# Fitting a minibinder to a mixed surface on RecR

How can a small protein cover hydrophobic side chains when acidic ones lie right beside them? This site on the recombination protein RecR from Polynucleobacter asymbioticus posed that problem. Its helices and loops mixed prolines, aliphatic groups and aromatic rings with carboxylates, which are costly to remove from water. The minibinder faced them with a beta sheet and its connecting loops.

Target sequence: MARVEAPQDALGRLIEALRVLPGVGPKSAQRMAFYLLQHDRNGAAVLAQSLGEAVDTVGHCARCNTFSETQICSTCADGRRDPSLLCIVETPADQVMVEQTLSFKGNYFVLMGRISPLDGMGPNEIHFDRLLTRIENPDTGVPIREVVLATNFTSEGEATAHYIGEVLKAKGIKVTRIARGIPVGGELEYVDAGTLARALMDRR

Starting binder: MSEEERARRLLERIARVLREKGFKKGFEVLEAEHIKTGDIDIFMLRIRSGEGEVHDIVVFYERGKLMVMNEEDPRDYRFYDLR

The predicted pose of the binder on its target:
């Protein structure tokens, strides 16, 4: 967006920049800026450097689409995993939750989005072309035997699972959905590892 | 109104709007299934187009908005407004 306001000083620009964060309003941004400048300038410098480094170096894994500094993330590079078993999650945080079960031995695809008719979010927003390419022509050389749908039990998560499931079933791929031991409307990020492990074991 | 009747009436509205917009040069619904997941209605349709071809179509509906997709070609989708 082109700047149309009078020039701000460095403090004003910092306050405005902090407002890009979700849940941070004008007062919170000001308090954060004052804290950093008055009480933790070393922390502010580390924060600035870390933000710059992350923006420059963190991309998306070419296989699973999760955040990664390398073209292939460490999870996808792990030769001990079963490359024929693919778990689809909405976010990197959901992937972490599945990993914490210590029960899942396959690989992932992270959608970074969801199907939402209301918000105009469709197959492009869940990177479905990349998912299909992965499934139809896996660079491991091992065909995908089963796709596990581990999207959240929200309206959008269930619609996303249905969309992906129907397309993949039409291609003759075995598709399962994690079991409903997780509360309806709940997100995996807020569920304990034991409950999630059971949902994975009871998947259908 | 029962959920089955609500869904049937909703599908009738959807089909009418899609025909008005020229979807598949007119079409006949051969088979229909419905699932409701939270606030989203999902219709799995088998249709015959105006040119006689049979298509499997999935329709997602939420609060006046539609996403209509070809089940066999995920790049073939479009959004519509039911209002």
């Amino acid at each position: 967006m082109a700047r149309v306001e009078a020039p701000q000083d460095a403090l004003g620009r910092l306050i405005e920049a902090l407002r890009v964060l979700p849940g941070v309003g004008p007062k919170s941004a000001q308090r954060m800026a004052f804290y950093l400048l008055q009480h933790d300038r070393n922390g502010a410098a580390v924060l600035a450097q870390s933000l710059g480094e992350a923006v420059d170096t963190v991309g998306h894994c070419a296989r699973c689409n999760t955040f990664s500094e390398t073209q292939i993330c460490s999870t996808c590079a792990d030769g001990r995993r079963d490359p024929s078993l693919l778990c689809i999650v909405e976010t990197p945080a959901d992937q972490v939750m599945v990993e914490q079960t210590l029960s899942f031995k396959g690989n992932y695809f992270v959608l970074m989005g969801r199907i939402s008719p209301l918000d105009g979010m469709g197959p492009n927003e869940i990177h479905f072309d990349r998912l299909l390419t992965r499934i139809e022509n896996p660079d491991t050389g091992v065909p995908i035997r089963e796709v596990v749908l581990a999207t959240n039990f929200t309206s959008e998560g269930e619609a996303t699972a249905h969309y992906i499931g129907e397309v993949l079933k039409a291609k003759g791929i075995k598709v399962t959905r994690i079991a409903r031991g997780i509360p309806v409307g709940g997100e995996l990020e807020y569920v304990d590892a034991g409950t999630l492990a059971r949902a994975l074991m009871d998947r259908r | 109104m029962s959920e089955e009747e609500r869904a049937r009436r909703l599908l009738e509205r959807i089909a009418r709007v899609l025909r008005e917009k020229g979807f598949k040069k007119g079409f006949e619904v051969l088979e229909a299934e419905h699932i409701k997941t939270g606030d989203i209605d999902i219709f799995m349709l088998r249709i015959r187009s105006g040119e006689g071809e049979v298509h499997d179509i999935v329709v997602f509906y939420e609060r006046g908005k539609l996403m209509v997709m070809n089940e066999e070609d995920p790049r073939d989708y479009r959004f519509y407004d039911l209002r």

All structures and outcomes described here were computed, and none was measured in an experiment. Each variant was made from the current lead, the best design up to that point, and compared with it. The binder had 83 residues, and every target residue mentioned is numbered above 100.

## 1. F60D and Y77L

Swapping F60D and Y77L into the starting design greatly reduced predicted binding. F60, on strand 3, had rested against target A159 and Y163, whereas aspartate found no lasting partner. On strand 5, Y77 had touched P123 and hydrogen-bonded to N124, while leucine met only G122, and the binder shifted on the target. Placing a charge in a hydrophobic patch was probably costly, although the swaps were not separated.

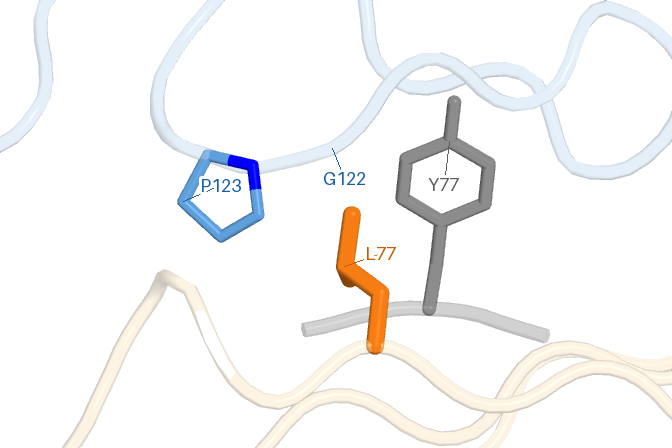
Y77L near target G122 and P123, with the old binder laid onto the new pose, the old side chain gray, the new one orange and target residues blue. Here and below, any dashes link polar atoms that lie close in one sampled model; the text counts only contacts that most of the models share.

## 2. D39Y and Y77L

Pairing D39Y with Y77L was computed to be unfavorable. Loop residue 39 kept its backbone hydrogen bond to target S155. L77 still lay against P123 but, lacking a hydroxyl, lost the bond to N124. That loss is a plausible cause, though a cost from the bulky Y39 cannot be excluded.

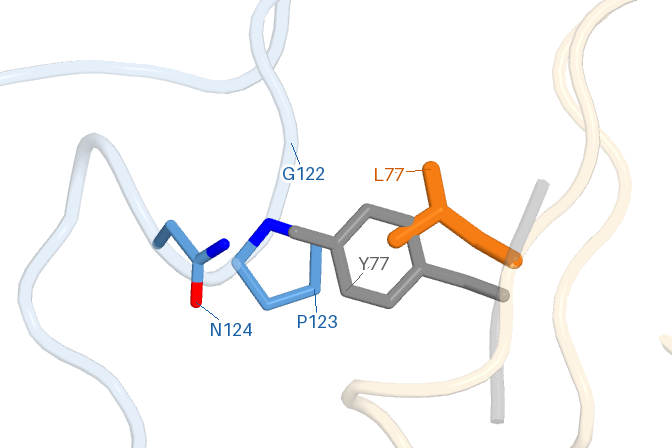
Y77L beside target G122, P123 and N124.

## 3. R75M

Predicted binding improved with R75M. The loop arginine had formed a salt bridge with target D129, whereas methionine spread across P123, N124, F128 and D129. Neighboring P74 also gained a backbone hydrogen bond to Y163. Broad coverage by a flexible, nonpolar chain apparently outweighed the ion pair, and this variant became the current lead.

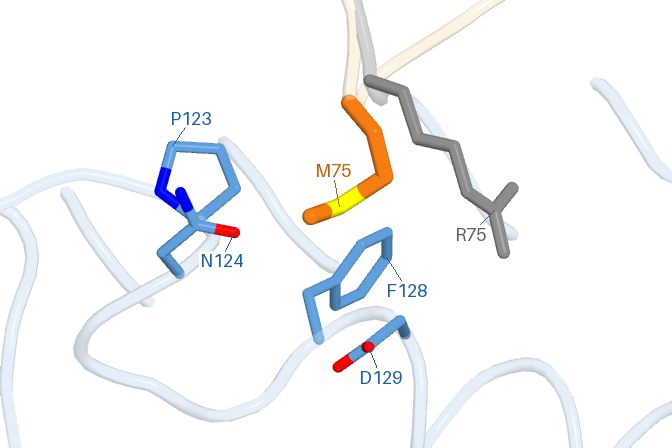
R75M with target P123, N124, F128 and D129.

## 4. M75H

At the same position, M75H reduced predicted binding. Histidine hydrogen-bonded to target D129 but gave up P123, N124 and F128, while binder P74 lost Y163 and V167 and gained L132. As with arginine, a polar link to D129 seemed a poor substitute for methionine's wider coverage.

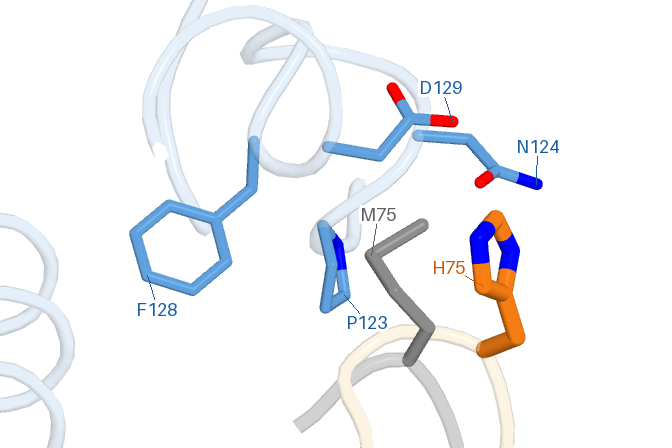
M75H with target P123, N124, F128 and D129.

## 5. E71Y

The loop swap E71Y left predicted binding essentially unchanged. It removed a negative charge near target E166, and the tyrosine hydrogen-bonded to that residue's backbone while touching V167 and A170. Losses elsewhere, including M44 against H162 and the bond from P74 to Y163, may have offset these gains. The current lead kept E71.

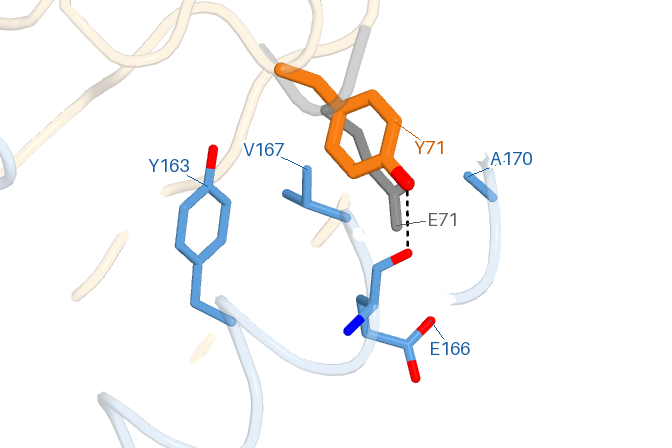
E71Y near target Y163, E166, V167 and A170.

## 6. T37N and M75F

Together, T37N and M75F were computed to be unfavorable. Residue 37, on strand 1, stayed against target E158. Phenylalanine at 75 retained F128 and D129 and reached L132, but left P123 and N124. A rigid ring may follow this surface less well than methionine, but the pair could not show which swap was responsible.

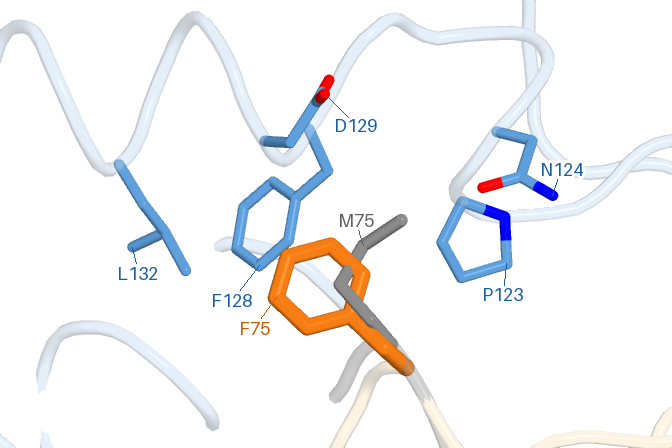
M75F among target P123, N124, F128, D129 and L132.

## 7. K65D

Reversing a charge on strand 4 with K65D reduced predicted binding. Both side chains lay against target P117 and L118, so the local contacts did not explain the result. P74 lost its bond to Y163, but that had also happened with E71Y at no net cost. An added carboxylate may simply have suited this acidic site poorly.

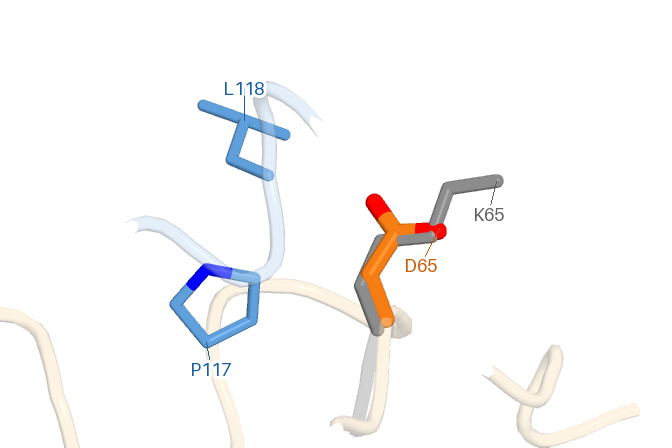
K65D beside target P117 and L118.

## 8. T37N

On its own, T37N was computed to be unfavorable. Asparagine kept the contact with target E158 and the position gained a backbone hydrogen bond to S155, while distant Y77 lost some contact with N124. These changes offered no clear explanation, though asparagine generally suits a strand less well than threonine. The result also meant that variant 6 could not be blamed on M75F alone.

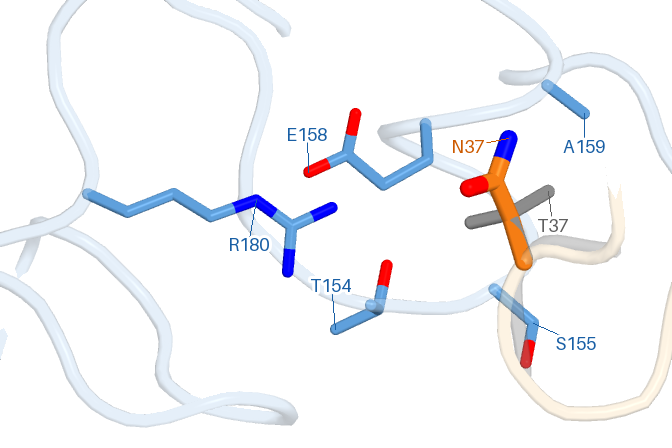
T37N near target T154, S155, E158, A159 and R180.

## 9. F60L

With F60L, predicted binding stayed about the same. Leucine touched target P117 in place of A159 and Y163, and binder P74 lost its side-on contact with Y163. A smaller hydrophobic residue thus appeared acceptable here, although the swap was not carried forward.

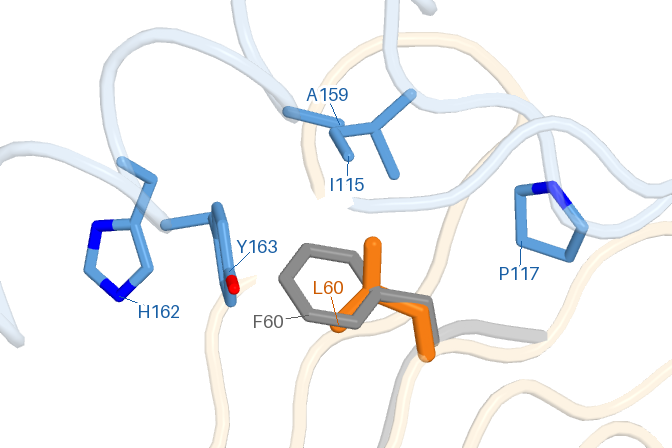
F60L among target I115, P117, A159, H162 and Y163.

## 10. M67I and M69W

The strand 4 swaps M67I and M69W were computed to be favorable. Residue 67 moved from target I115 and P123 to P117, and tryptophan at 69 added V167 to the existing contact with Y163. Isoleucine's preference for strands or the ring's larger surface could have helped, but neither was tested alone. Both swaps joined M75 in the current lead.

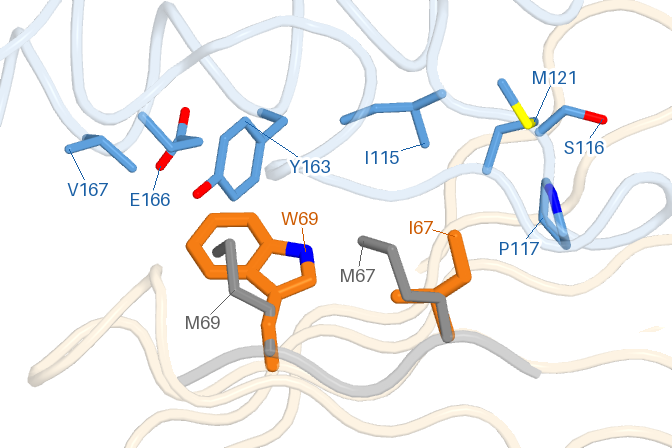
M67I and M69W with target I115, S116, P117, M121, Y163, E166 and V167.

## 11. D39S and Y77I

Predicted binding was reduced by D39S with Y77I. Serine kept the backbone bond to target S155 and added further hydrogen bonding there. Isoleucine, however, touched only P123, whereas tyrosine had also covered G122 and N124 and bonded to the latter's backbone and side chain. As in variant 2, losing the tyrosine seemed the likelier cause.

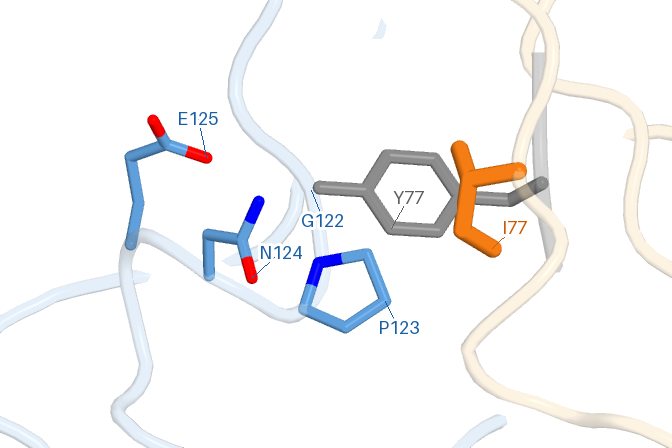
Y77I beside target G122, P123, N124 and E125.

## 12. T37E and W69M

Combining T37E with the reversal W69M slightly improved predicted binding. Glutamate kept the backbone bond to target S155 that T37 made in the current lead, and stayed against E158 despite their like charges. The restored methionine lost V167 but touched I115, P123 and Y163. Elsewhere, binder I35, I40 and I42 gained contacts, while E62 lost its bond to the L118 backbone. Better packing may have narrowly outweighed the costs, and this variant became the current lead.

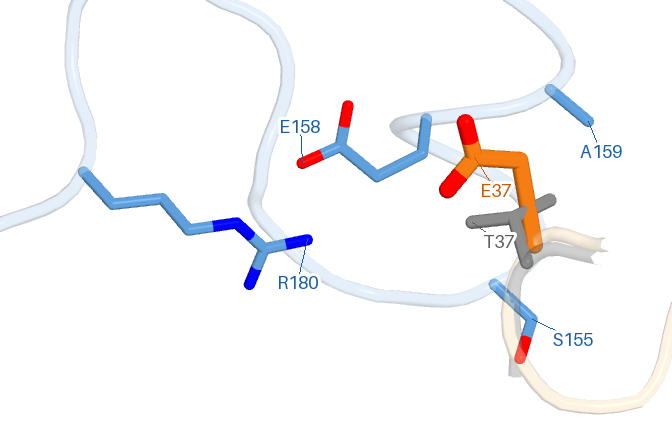
T37E near target S155, E158, A159 and R180.

## 13. M44D and F60L

M44D with F60L was computed to be roughly neutral, and neither swap was kept. On strand 2, aspartate stayed against target H162 and hydrogen-bonded to it, but brought its charge near E166, so the effects may have cancelled. Leucine at 60 lost Y163 while retaining I115, P117 and A159, consistent with its earlier tolerance.

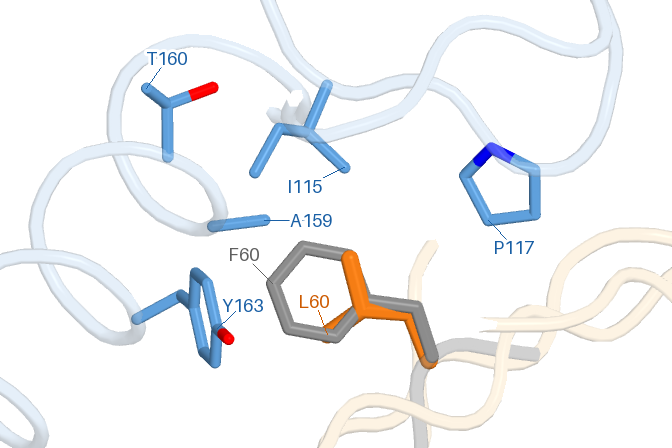
F60L among target I115, P117, A159, T160 and Y163.

## 14. K65F

The swap K65F reduced predicted binding. Phenylalanine met target P117 and L118 just as lysine had. Elsewhere, E62 regained its bond to L118, while E37 lost its bond to S155 and M44 left H162. Since both an acid and an aromatic ring fared worse at 65, lysine's positive charge may have mattered, although it showed no salt bridge to the target.

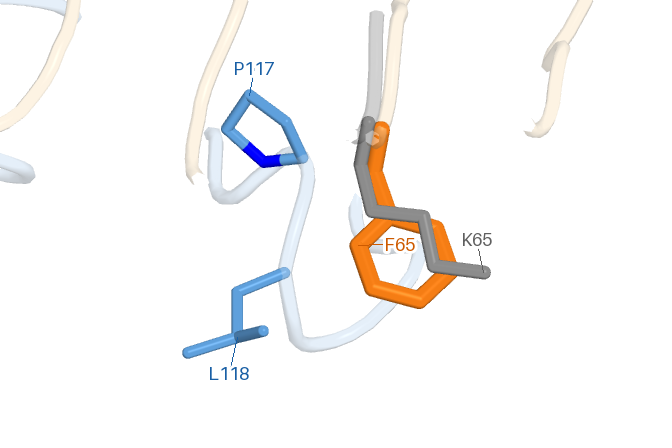
K65F beside target P117 and L118.

## 15. E62Q and P74V

E62Q together with P74V was computed to be unfavorable. On strand 3, glutamine replaced a like-charge approach to target E156 with a hydrogen bond and also bonded to the L118 backbone. Valine at 74 kept F128, L132 and V167 but lost Y163. Because the changes at 62 looked helpful, the loss of proline's contact and its restraint on the loop was the more plausible, though unproven, cause.

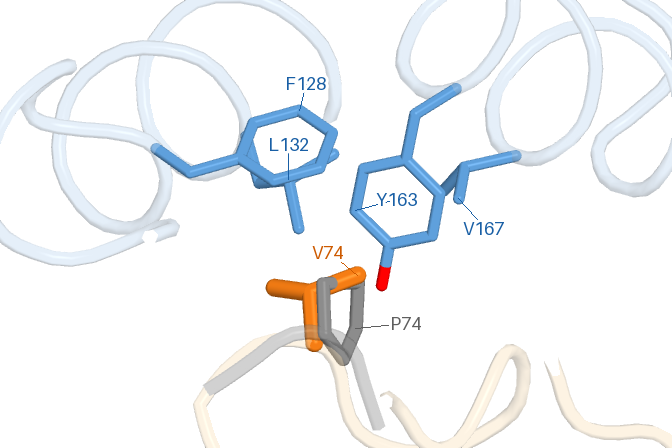
P74V among target F128, L132, Y163 and V167.

## 16. M69I

Predicted binding was about unchanged by M69I. The shorter, branched side chain kept target P123 and Y163 but no longer reached I115. That contact appeared dispensable, and the current lead retained methionine.

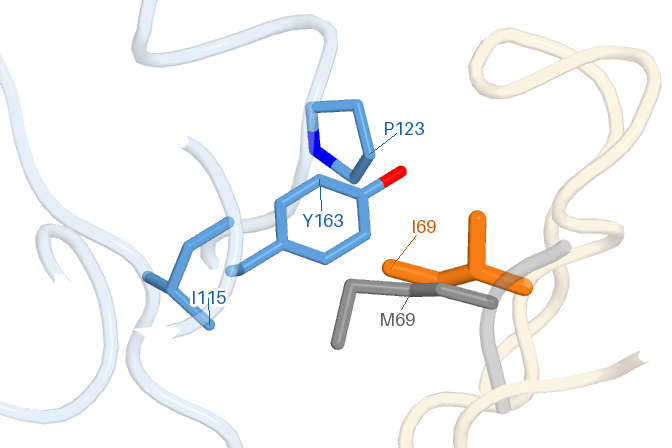
M69I with target I115, P123 and Y163.

## 17. M69L and E71V

Introducing M69L and E71V made no appreciable difference to predicted binding, and neither was carried forward. Leucine, like isoleucine, held target P123 and Y163 without I115. Valine removed the charge near E166 and settled against E166 and V167. Taken with E71Y, this suggested that repulsion at 71 was at most a minor burden.

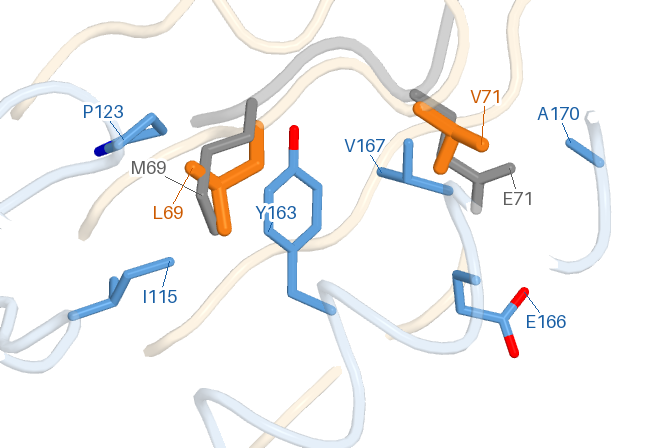
E71V and M69L with target I115, P123, Y163, E166, V167 and A170.

## 18. K65I and M75K

The combination of K65I and M75K was computed to be strongly unfavorable. K65 had lain against target P117 and L118, and M75 against P123, N124, F128 and D129. The new binder could not be placed reliably, so its contacts could explain nothing. Both positions had been sensitive to single swaps, and either may have contributed.

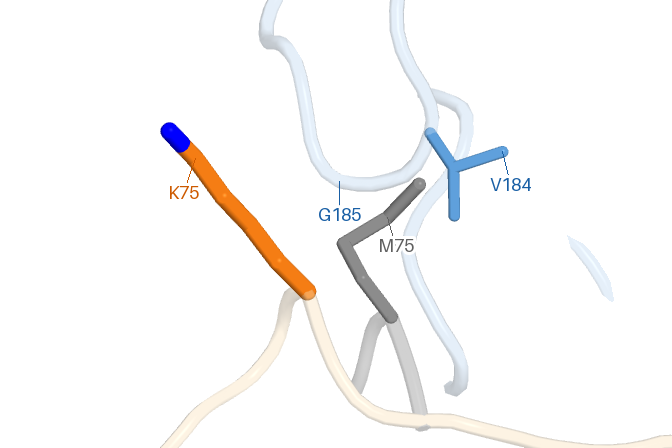
M75K with target V184 and G185, with the old binder laid onto the new pose.

## The resulting design and what the site favored

The best design overall was variant 12, which carried T37E, M67I and R75M. Its predicted binding was greatly improved over the start, and its interface was modelled with confidence.

Final binder: MSEEERARRLLERIARVLREKGFKKGFEVLEAEHIKEGDIDIFMLRIRSGEGEVHDIVVFYERGKLIVMNEEDPMDYRFYDLR

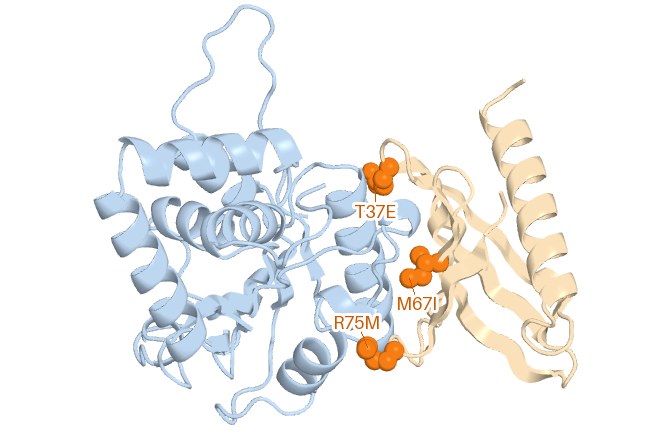
The whole final complex, with the target pale blue, the binder pale orange and the side chains that differ from the start as orange spheres.

The predictions favored a hydrophobic sheet face, with binder F60, I67 and M69 together covering target I115, P117, P123, A159 and Y163, and I40 and I42 extending the cover along the helix bearing A159. Leucine was tolerated at 60, as were isoleucine and leucine at 69, whereas aspartate at 60 came with a large predicted loss.

Around that face, single swaps supported flexible, nonpolar methionine at 75 over arginine or histidine, and lysine at 65 over aspartate or phenylalanine. Paired swaps suggested, less firmly, keeping proline at 74 against target F128 and Y163, and tyrosine at 77 to hydrogen-bond with N124. Position 37 accepted threonine or glutamate, but asparagine was disfavored.

Adding a hydrogen bond or removing a like charge did not reliably improve predicted binding. The predictions favored broad nonpolar coverage, with K65, P74 and Y77 preserved and charged side chains kept away from positions 60 and 75.